Interviewer: The starting design is a 94-residue minibinder against a phosphopantetheine binding protein from Salinispora.

The target sequence is: MTPETVLELRELPRHERREALEVIVAEQFRTKLLMEEGEEFPAEISFFDLGCTSLIIADVKEQLEMLLGCPISATVMFNQPTLEQFVNYLADDILRLSAT

The binder starts as: NSSSAALSPEGRRLVRALRRLLERTPDSSPAIAEYKREAREAVEVFGEGRLTLEEAVGMLRMPYEEVARRHPDKAEALRRLYERLRDVIDEVAQ

Modelled complex:
């Protein structure tokens, strides 16, 4: 079953998909970190330096699994610990949003 | 929810051992107390089957590194606590 979120991403031009995914992922973290709406998420700072706890990591992982319809390992977040890195992994390796 | 190592008899013994270690460790400084709170959370999330064992180890390591960076005068005590938690995991799990 392809979630509506993934279908909507695939309807975008290929060069817009990664940024759209980044917005979705950042929002899950922003909500849990109680950041203000419109506050820029620092894409190059480690989730753990931003204050993500084990509960927040588990919550975000579970929400993204629901939204994207695929399993996500928290271990990936340790290896790709910034928003930029994690989004690249999801776009390239999990969802394969780039044709090349 | 996934079936996980935490929900096996061995996993349940591991969770109890980790809880006990954290309970018996004094809150000797604010840094130790802070790390113990984060470590307890990781143990409980693991015990609920929401993390694999490998993920739980990461959730014990990353807060130790962050708290130790902010409190370098307590880094040795924090390291010893983290290493004791790791020893319990290595002894019981697998």
């Amino acid at each position: 079953m392809t979630p509506e979120t993934v279908l909507e991403l695939r309807e975008l031009p290929r060069h817009e998909r990664r940024e759209a995914l980044e917005v979705i992922v950042a929002e899950q973290f922003r909500t849990k970190l109680l950041m203000e709406e419109g506050e820029e998420f620092p894409a190059e700072i480690s989730f753990f330096d931003l204050g993500c706890t084990s509960l927040i990591i588990a919550d975000v992982k579970e929400q993204l699994e629901m939204l994207l319809g695929c399993p996500i390992s928290a271990t990936v977040m340790f290896n790709q610990p910034t928003l930029e890195q994690f989004v690249n992994y999801l776009a390239d390796d999990i969802l394969r949003l780039s044709a090349t | 929810n996934s079936s996980s190592a935490a929900l096996s008899p061995e996993g349940r013994r591991l969770v109890r051992a980790l809880r006990r270690l954290l309970e018996r460790t004094p809150d000797s400084s604010p840094a130790i107390a802070e790390y113990k709170r984060e470590a307890r959370e990781a143990v409980e999330v693991f015990g609920e089957g929401r993390l694999t064992l490998e993920e739980a180890v990461g959730m014990l390591r990353m807060p130790y590194e962050e708290v130790a960076r902010r409190h370098p005068d307590k880094a040795e005590a924090l390291r010893r606590l983290y290493e004791r938690l790791r020893d319990v995991i290595d002894e019981v799990a697998q």

How does it sit on the target?

Designer: Every structure and binding effect here is computed, and nothing is measured. The binder docks mainly through its second and third helices. From helix 2, E41 hydrogen-bonds to target T53, S54 and the backbone of L55, while V45 rests against that leucine. Binder R50, in the following loop, forms salt bridges with target D59 and E62.

On helix 3, binder E55 hydrogen-bonds to the backbone of target A74, and binder M59 and M62 together cover target F48, I57 and F78. Binder R69 pairs with target D49, which also lies near the like-charged binder E66. Each candidate is made from, and compared with, the best design so far, called the template.

Interviewer: What does A42V do?

Designer: Binder A42, in helix 2, hydrogen-bonds through its backbone to target S54. Valine is predicted to impair binding. No reliable pose emerges, but a branched side chain may crowd this close approach, and valine also suits helices less well than alanine.

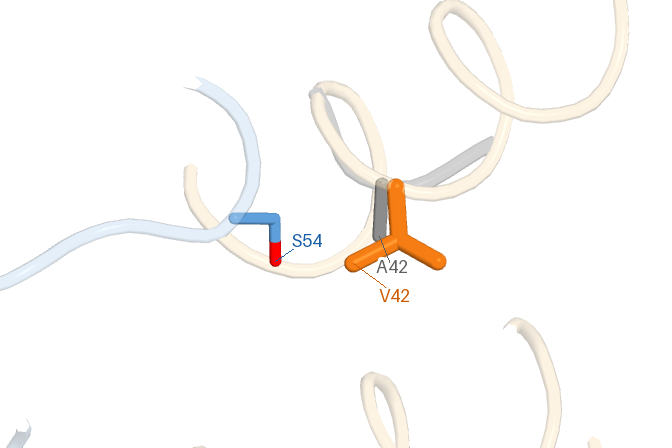
Binder mutation A42V beside target S54, with the old side chain in gray, the new one in orange and the target in blue. Here and below, any dashes link polar atoms that lie close in one sampled model; only those that persist from model to model count as bonds in the text.

Interviewer: And A42F, at the same position?

Designer: This puts an aromatic ring beside that backbone bond to target S54. The predicted effect is strongly negative, and the binder's placement is again uncertain. Since phenylalanine fares worse than valine, there is probably little spare room here.

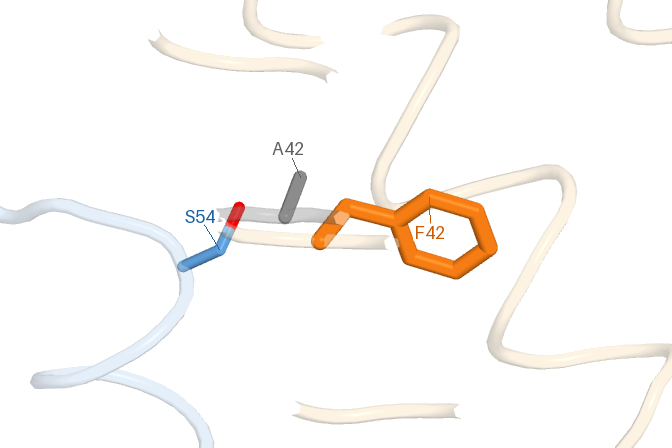
Binder mutation A42F beside target S54.

Interviewer: How about M59T, in helix 3?

Designer: Binder M59 lies against target S54, I57 and F78. The mutation is expected to reduce affinity. Threonine still meets target S54 and F78 but no longer reaches I57, and binder E41 loses its bond to the backbone of target S54. The shorter, more polar side chain seems to underfill a hydrophobic patch.

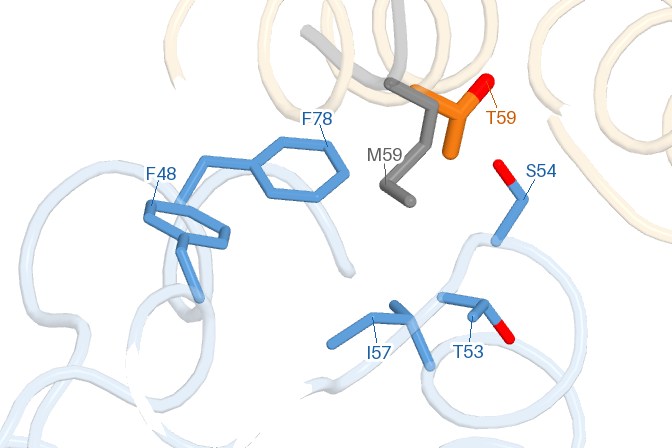
Binder mutation M59T among target F48, T53, S54, I57 and F78.

Interviewer: What happens with V45S and R69T together?

Designer: Binder V45 touches target L55, and binder R69 makes the salt bridge to target D49. The pair is predicted to destabilize the complex greatly, leaving no dependable pose. Giving up a hydrophobic contact and a charge pair could explain that, though their shares cannot be separated.

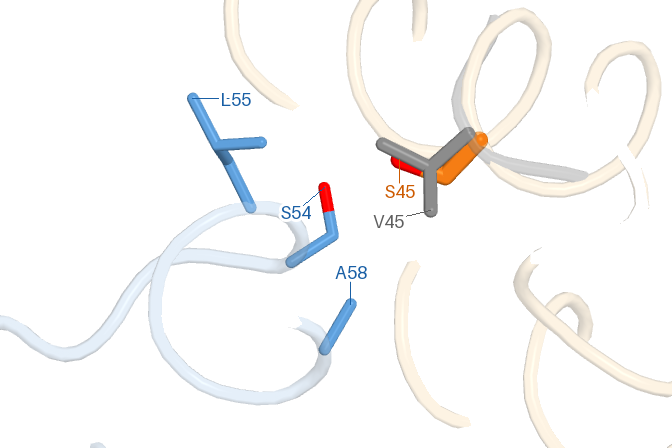
Binder mutation V45S, overlaid on the template's pose, with target S54, L55 and A58.

Interviewer: What about E55F?

Designer: Binder E55 sits against target A74 and hydrogen-bonds to its backbone. Phenylalanine is expected to hurt badly. Its contacts cannot be assigned with confidence, but the ring has no way to replace that bond and may be too bulky.

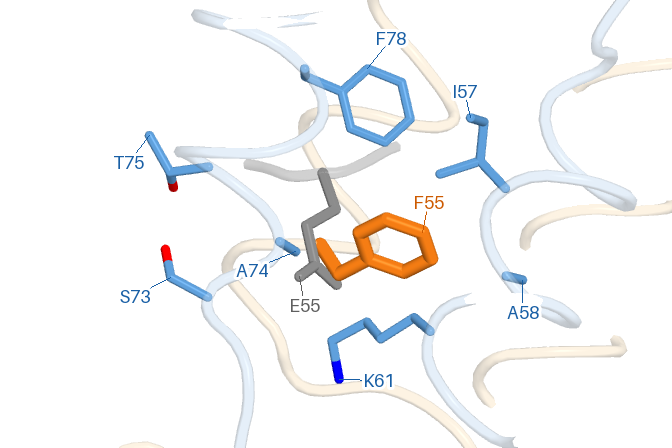
Binder mutation E55F with nearby target residues, including K61, S73, A74 and F78.

Interviewer: Suppose E55Q is combined with E38W?

Designer: Binder E55 has that same link to target A74, whereas binder E38, in helix 2, only grazes target S54. A large negative effect is predicted, with no trustworthy docking arrangement. Neutral glutamine may be a poorer partner for the backbone, or tryptophan may crowd the interface; this candidate cannot distinguish the two. The starting design remains the template.

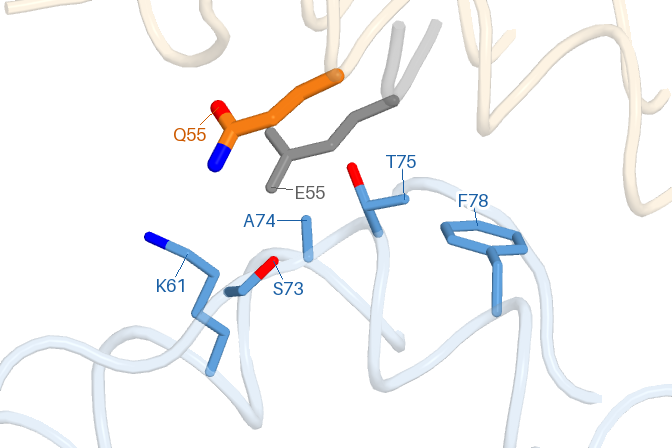
Binder mutation E55Q with target K61, S73, A74, T75 and F78.

Interviewer: How does P63H fare?

Designer: Binder P63 is in helix 3 and has no consistent contact with the target. Histidine is predicted to improve binding greatly, so this candidate becomes the template. The new ring rests on target T53, and binder R50 gains contact with target A58. The added packing probably contributes, and so may the removal of proline, which lacks the backbone NH that a regular helix uses.

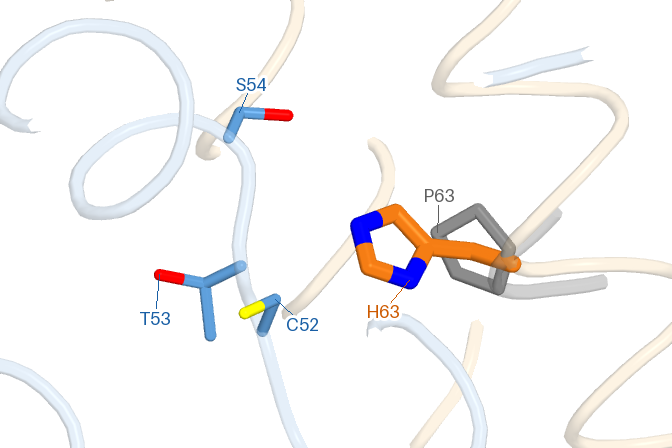
Binder mutation P63H near target C52, T53 and S54.

Interviewer: With H63 in place, what does M62A do?

Designer: Binder M62, next door in helix 3, spans target F48 and F78. Trimming it is expected to hurt. Alanine reaches only target F48, and contacts disappear between binder V45 and target S54, binder R50 and target A58, and binder E54 and target T75. Binder H63 picks up target F48 and S54, and binder E41 packs against that serine, but these gains apparently do not make up for the losses.

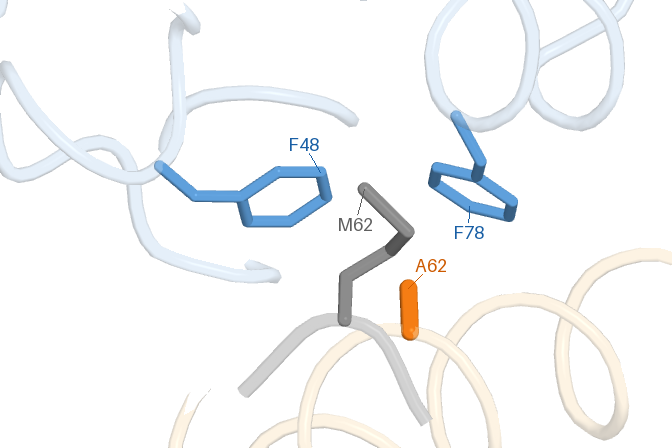
Binder mutation M62A facing target F48 and F78.

Interviewer: And R50K, in the loop?

Designer: In this template, binder R50 bridges to target D59 and E62, leans on target A58, and bonds through its backbone to target K61. The predicted effect of lysine is negative. It merely brushes target L55, A58 and K61, with no salt bridges. Binder E55 gains contact with target K61, while binder E41 loses its bond to the backbone of target L55. Positive charge alone seems insufficient without arginine's reach and broad, hydrogen-bonding tip.

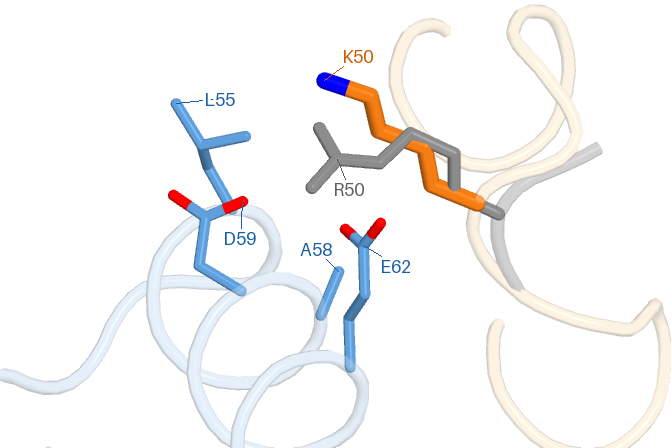
Binder mutation R50K with target L55, A58, D59 and E62.

Interviewer: What comes of E41D?

Designer: Binder E41 hydrogen-bonds to target T53 and the backbone of target S54 and L55, and also touches that leucine. Aspartate is expected to enhance affinity, and it joins the template. It keeps just the backbone bonds. Meanwhile, binder H63 gains a hydrogen bond to target S54, and binder H63 and E66 both meet target F48, although binder R50 leaves target A58 and binder E54 leaves target T75.

Target S54 and L55 begin a helix, where exposed backbone NH groups suit a carboxylate. A shorter acid may satisfy them while letting binder helix 3 settle closer.

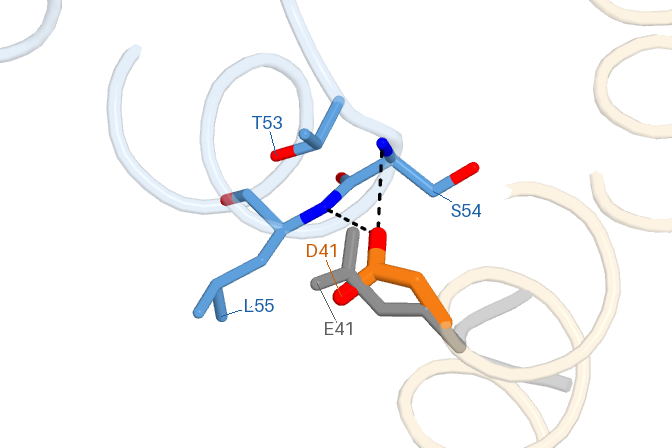
Binder mutation E41D beside target T53, S54 and L55.

Interviewer: What does M62A do in the template that carries D41?

Designer: Binder M62 still lies across target F48 and F78. Here alanine is predicted to impair binding severely. It touches both rings, yet binder D41 loses its bonds to the backbone of target S54 and L55. Binder V45 also parts from target S54, while binder E38 forms hydrogen bonds to it. Methionine's bulk may set how the helices sit, so that removing it disturbs contacts elsewhere.

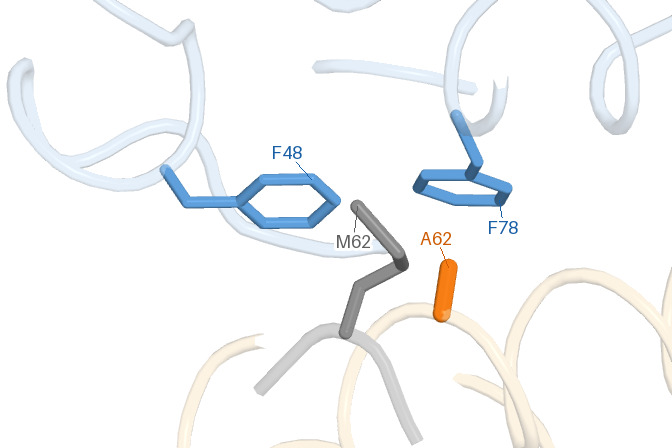
Binder mutation M62A with target F48 and F78.

Interviewer: How about E66S together with Q94S?

Designer: Binder E66, in helix 3, touches target F48 and holds its negative charge near target D49. Binder Q94, at the chain's end, has no lasting target contact. The pair is predicted to stabilize the complex, and both mutations carry forward. Binder S66 stays against target F48 and hydrogen-bonds to its backbone and to target D49, while binder E54 regains target T75. Replacing repulsion with hydrogen bonds is the likeliest explanation, since binder S94 makes no regular contact, but neither mutation appears alone.

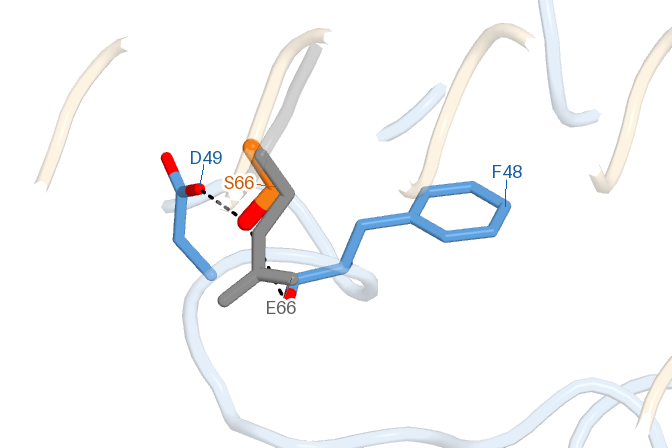
Binder mutation E66S next to target F48 and D49.

Interviewer: What is the prediction for H63E?

Designer: Binder H63 now nestles against target F48 and T53 and hydrogen-bonds to target S54. Glutamate is expected to reduce affinity sharply, and no convincing pose results. It lacks the ring and adds negative charge facing an acidic surface. That suggests histidine offers more than the mere absence of proline.

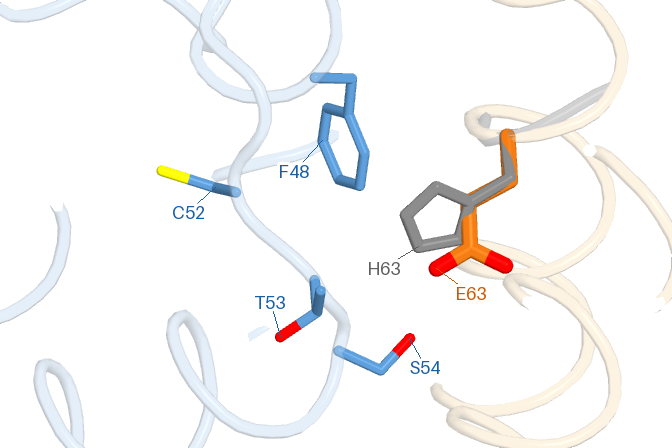
Binder mutation H63E, overlaid on the template's pose, with target F48, C52, T53 and S54.

Interviewer: And the candidate with E38Q and M59L?

Designer: Binder E38 only skims target T53, while binder M59 contacts target F48, S54, I57 and F78. Predicted binding is essentially unchanged, so the template stays. Binder Q38 lightly touches target C52, T53 and S54. Leucine retains target F48, I57 and F78, though both it and binder V45 lose target S54. Unlike threonine, leucine seems able to cover the hydrophobic patch, with the caveat that the mutations could offset each other.

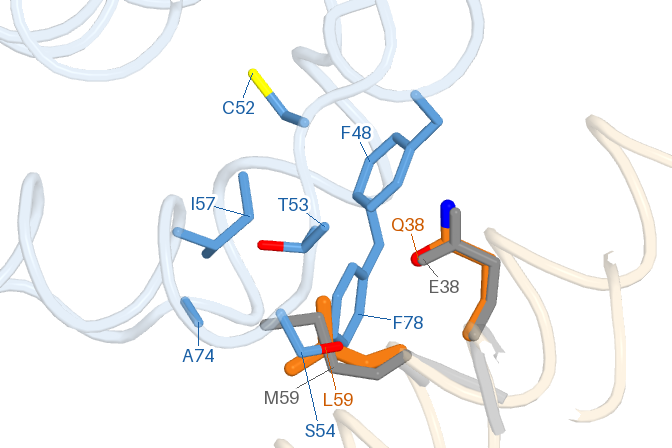
Binder mutations M59L and E38Q with target residues including F48, T53, S54, I57 and F78.

Interviewer: What does R50V do?

Designer: Binder R50 holds its salt bridges to target D59 and E62. Valine is predicted to destabilize the complex. It makes only glancing contact with target A58, and binder V45, E54 and E55 lose their links to target S54, T75 and S73, respectively. Binder R70 gains a salt bridge to target D49, and binder M62 reaches target P81. As with lysine, losing the loop's salt bridges is the probable cost.

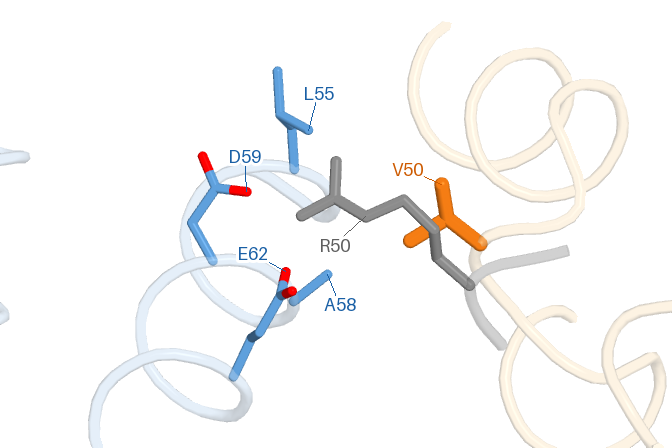
Binder mutation R50V with target L55, A58, D59 and E62.

Interviewer: How does E54Q compare?

Designer: Binder E54, in helix 3, rests against target T75. The predicted effect is about neutral, and the mutation is not kept. Glutamine scarcely reaches target T75, which suggests that neither this contact nor the charge matters much.

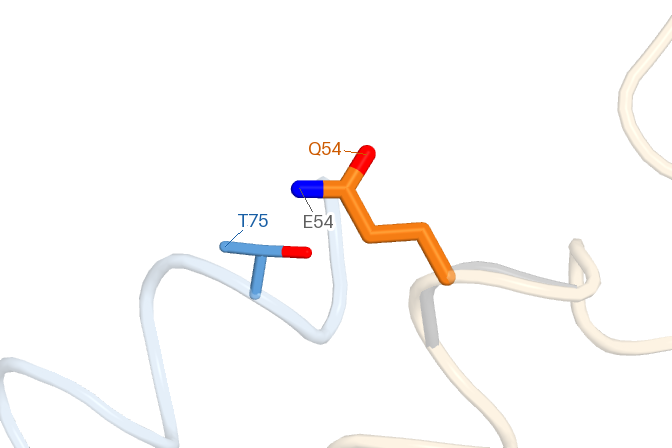
Binder mutation E54Q beside target T75.

Interviewer: What about E55R?

Designer: Binder E55 now hydrogen-bonds to target S73 as well as the backbone of target A74, against which it packs. Arginine is expected to hurt greatly, and the pose becomes uncertain. Target A74 also begins a helix, so a carboxylate probably suits its exposed backbone. Arginine, phenylalanine and glutamine all lack that group.

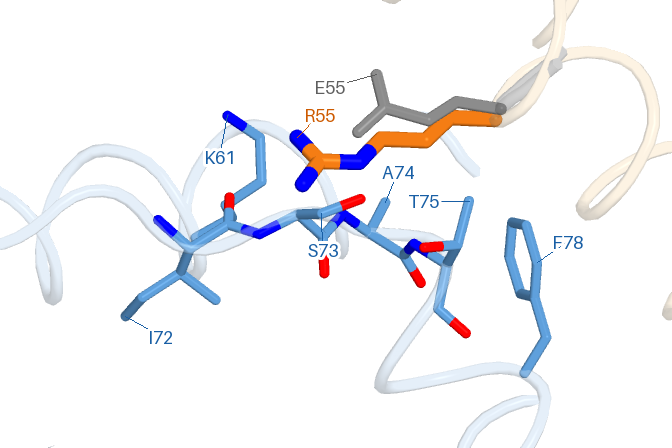
Binder mutation E55R, overlaid on the template's pose, with target residues including K61, S73, A74 and T75.

Interviewer: Which design comes out best overall?

Designer: The one carrying E41D, P63H, E66S and Q94S. It is predicted to bind far better than the starting design, with a confidently modelled interface.

Its sequence is: NSSSAALSPEGRRLVRALRRLLERTPDSSPAIAEYKREARDAVEVFGEGRLTLEEAVGMLRMHYESVARRHPDKAEALRRLYERLRDVIDEVAS

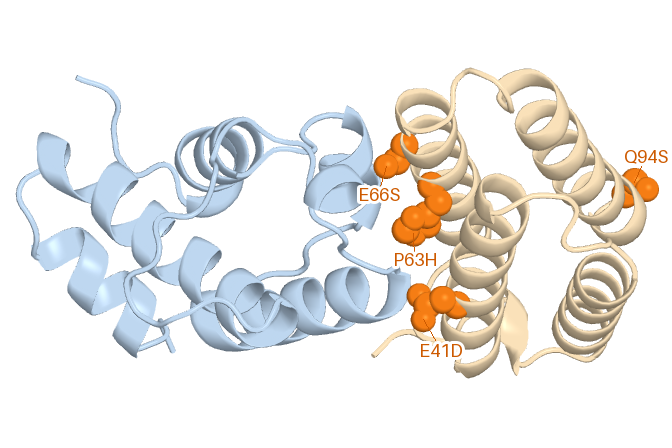
The whole final complex, with the target in pale blue, the binder in pale orange and the side chains that differ from the start as orange spheres.

Interviewer: So what does this target want from a binder?

Designer: The predictions favor acids where target helices begin: binder D41 at target S54 and L55, and binder E55 at target A74. They favor substantial hydrophobic side chains over target F48, I57 and F78, with methionine at binder position 62 and methionine or perhaps leucine at 59. Binder H63 adds a ring against target F48 and T53 and a hydrogen bond to target S54.

The target's acids are best met by binder R50, facing target D59 and E62, and apparently by a small, neutral hydrogen-bonding residue at binder position 66, beside target D49. Binder V45 and R69 look worth keeping, though the evidence covers them only as a pair.

On the binder, the predictions argue against bulk at 42, short side chains at 59 or 62, proline or glutamate at 63, and giving up the arginine at 50 or the carboxylate at 55.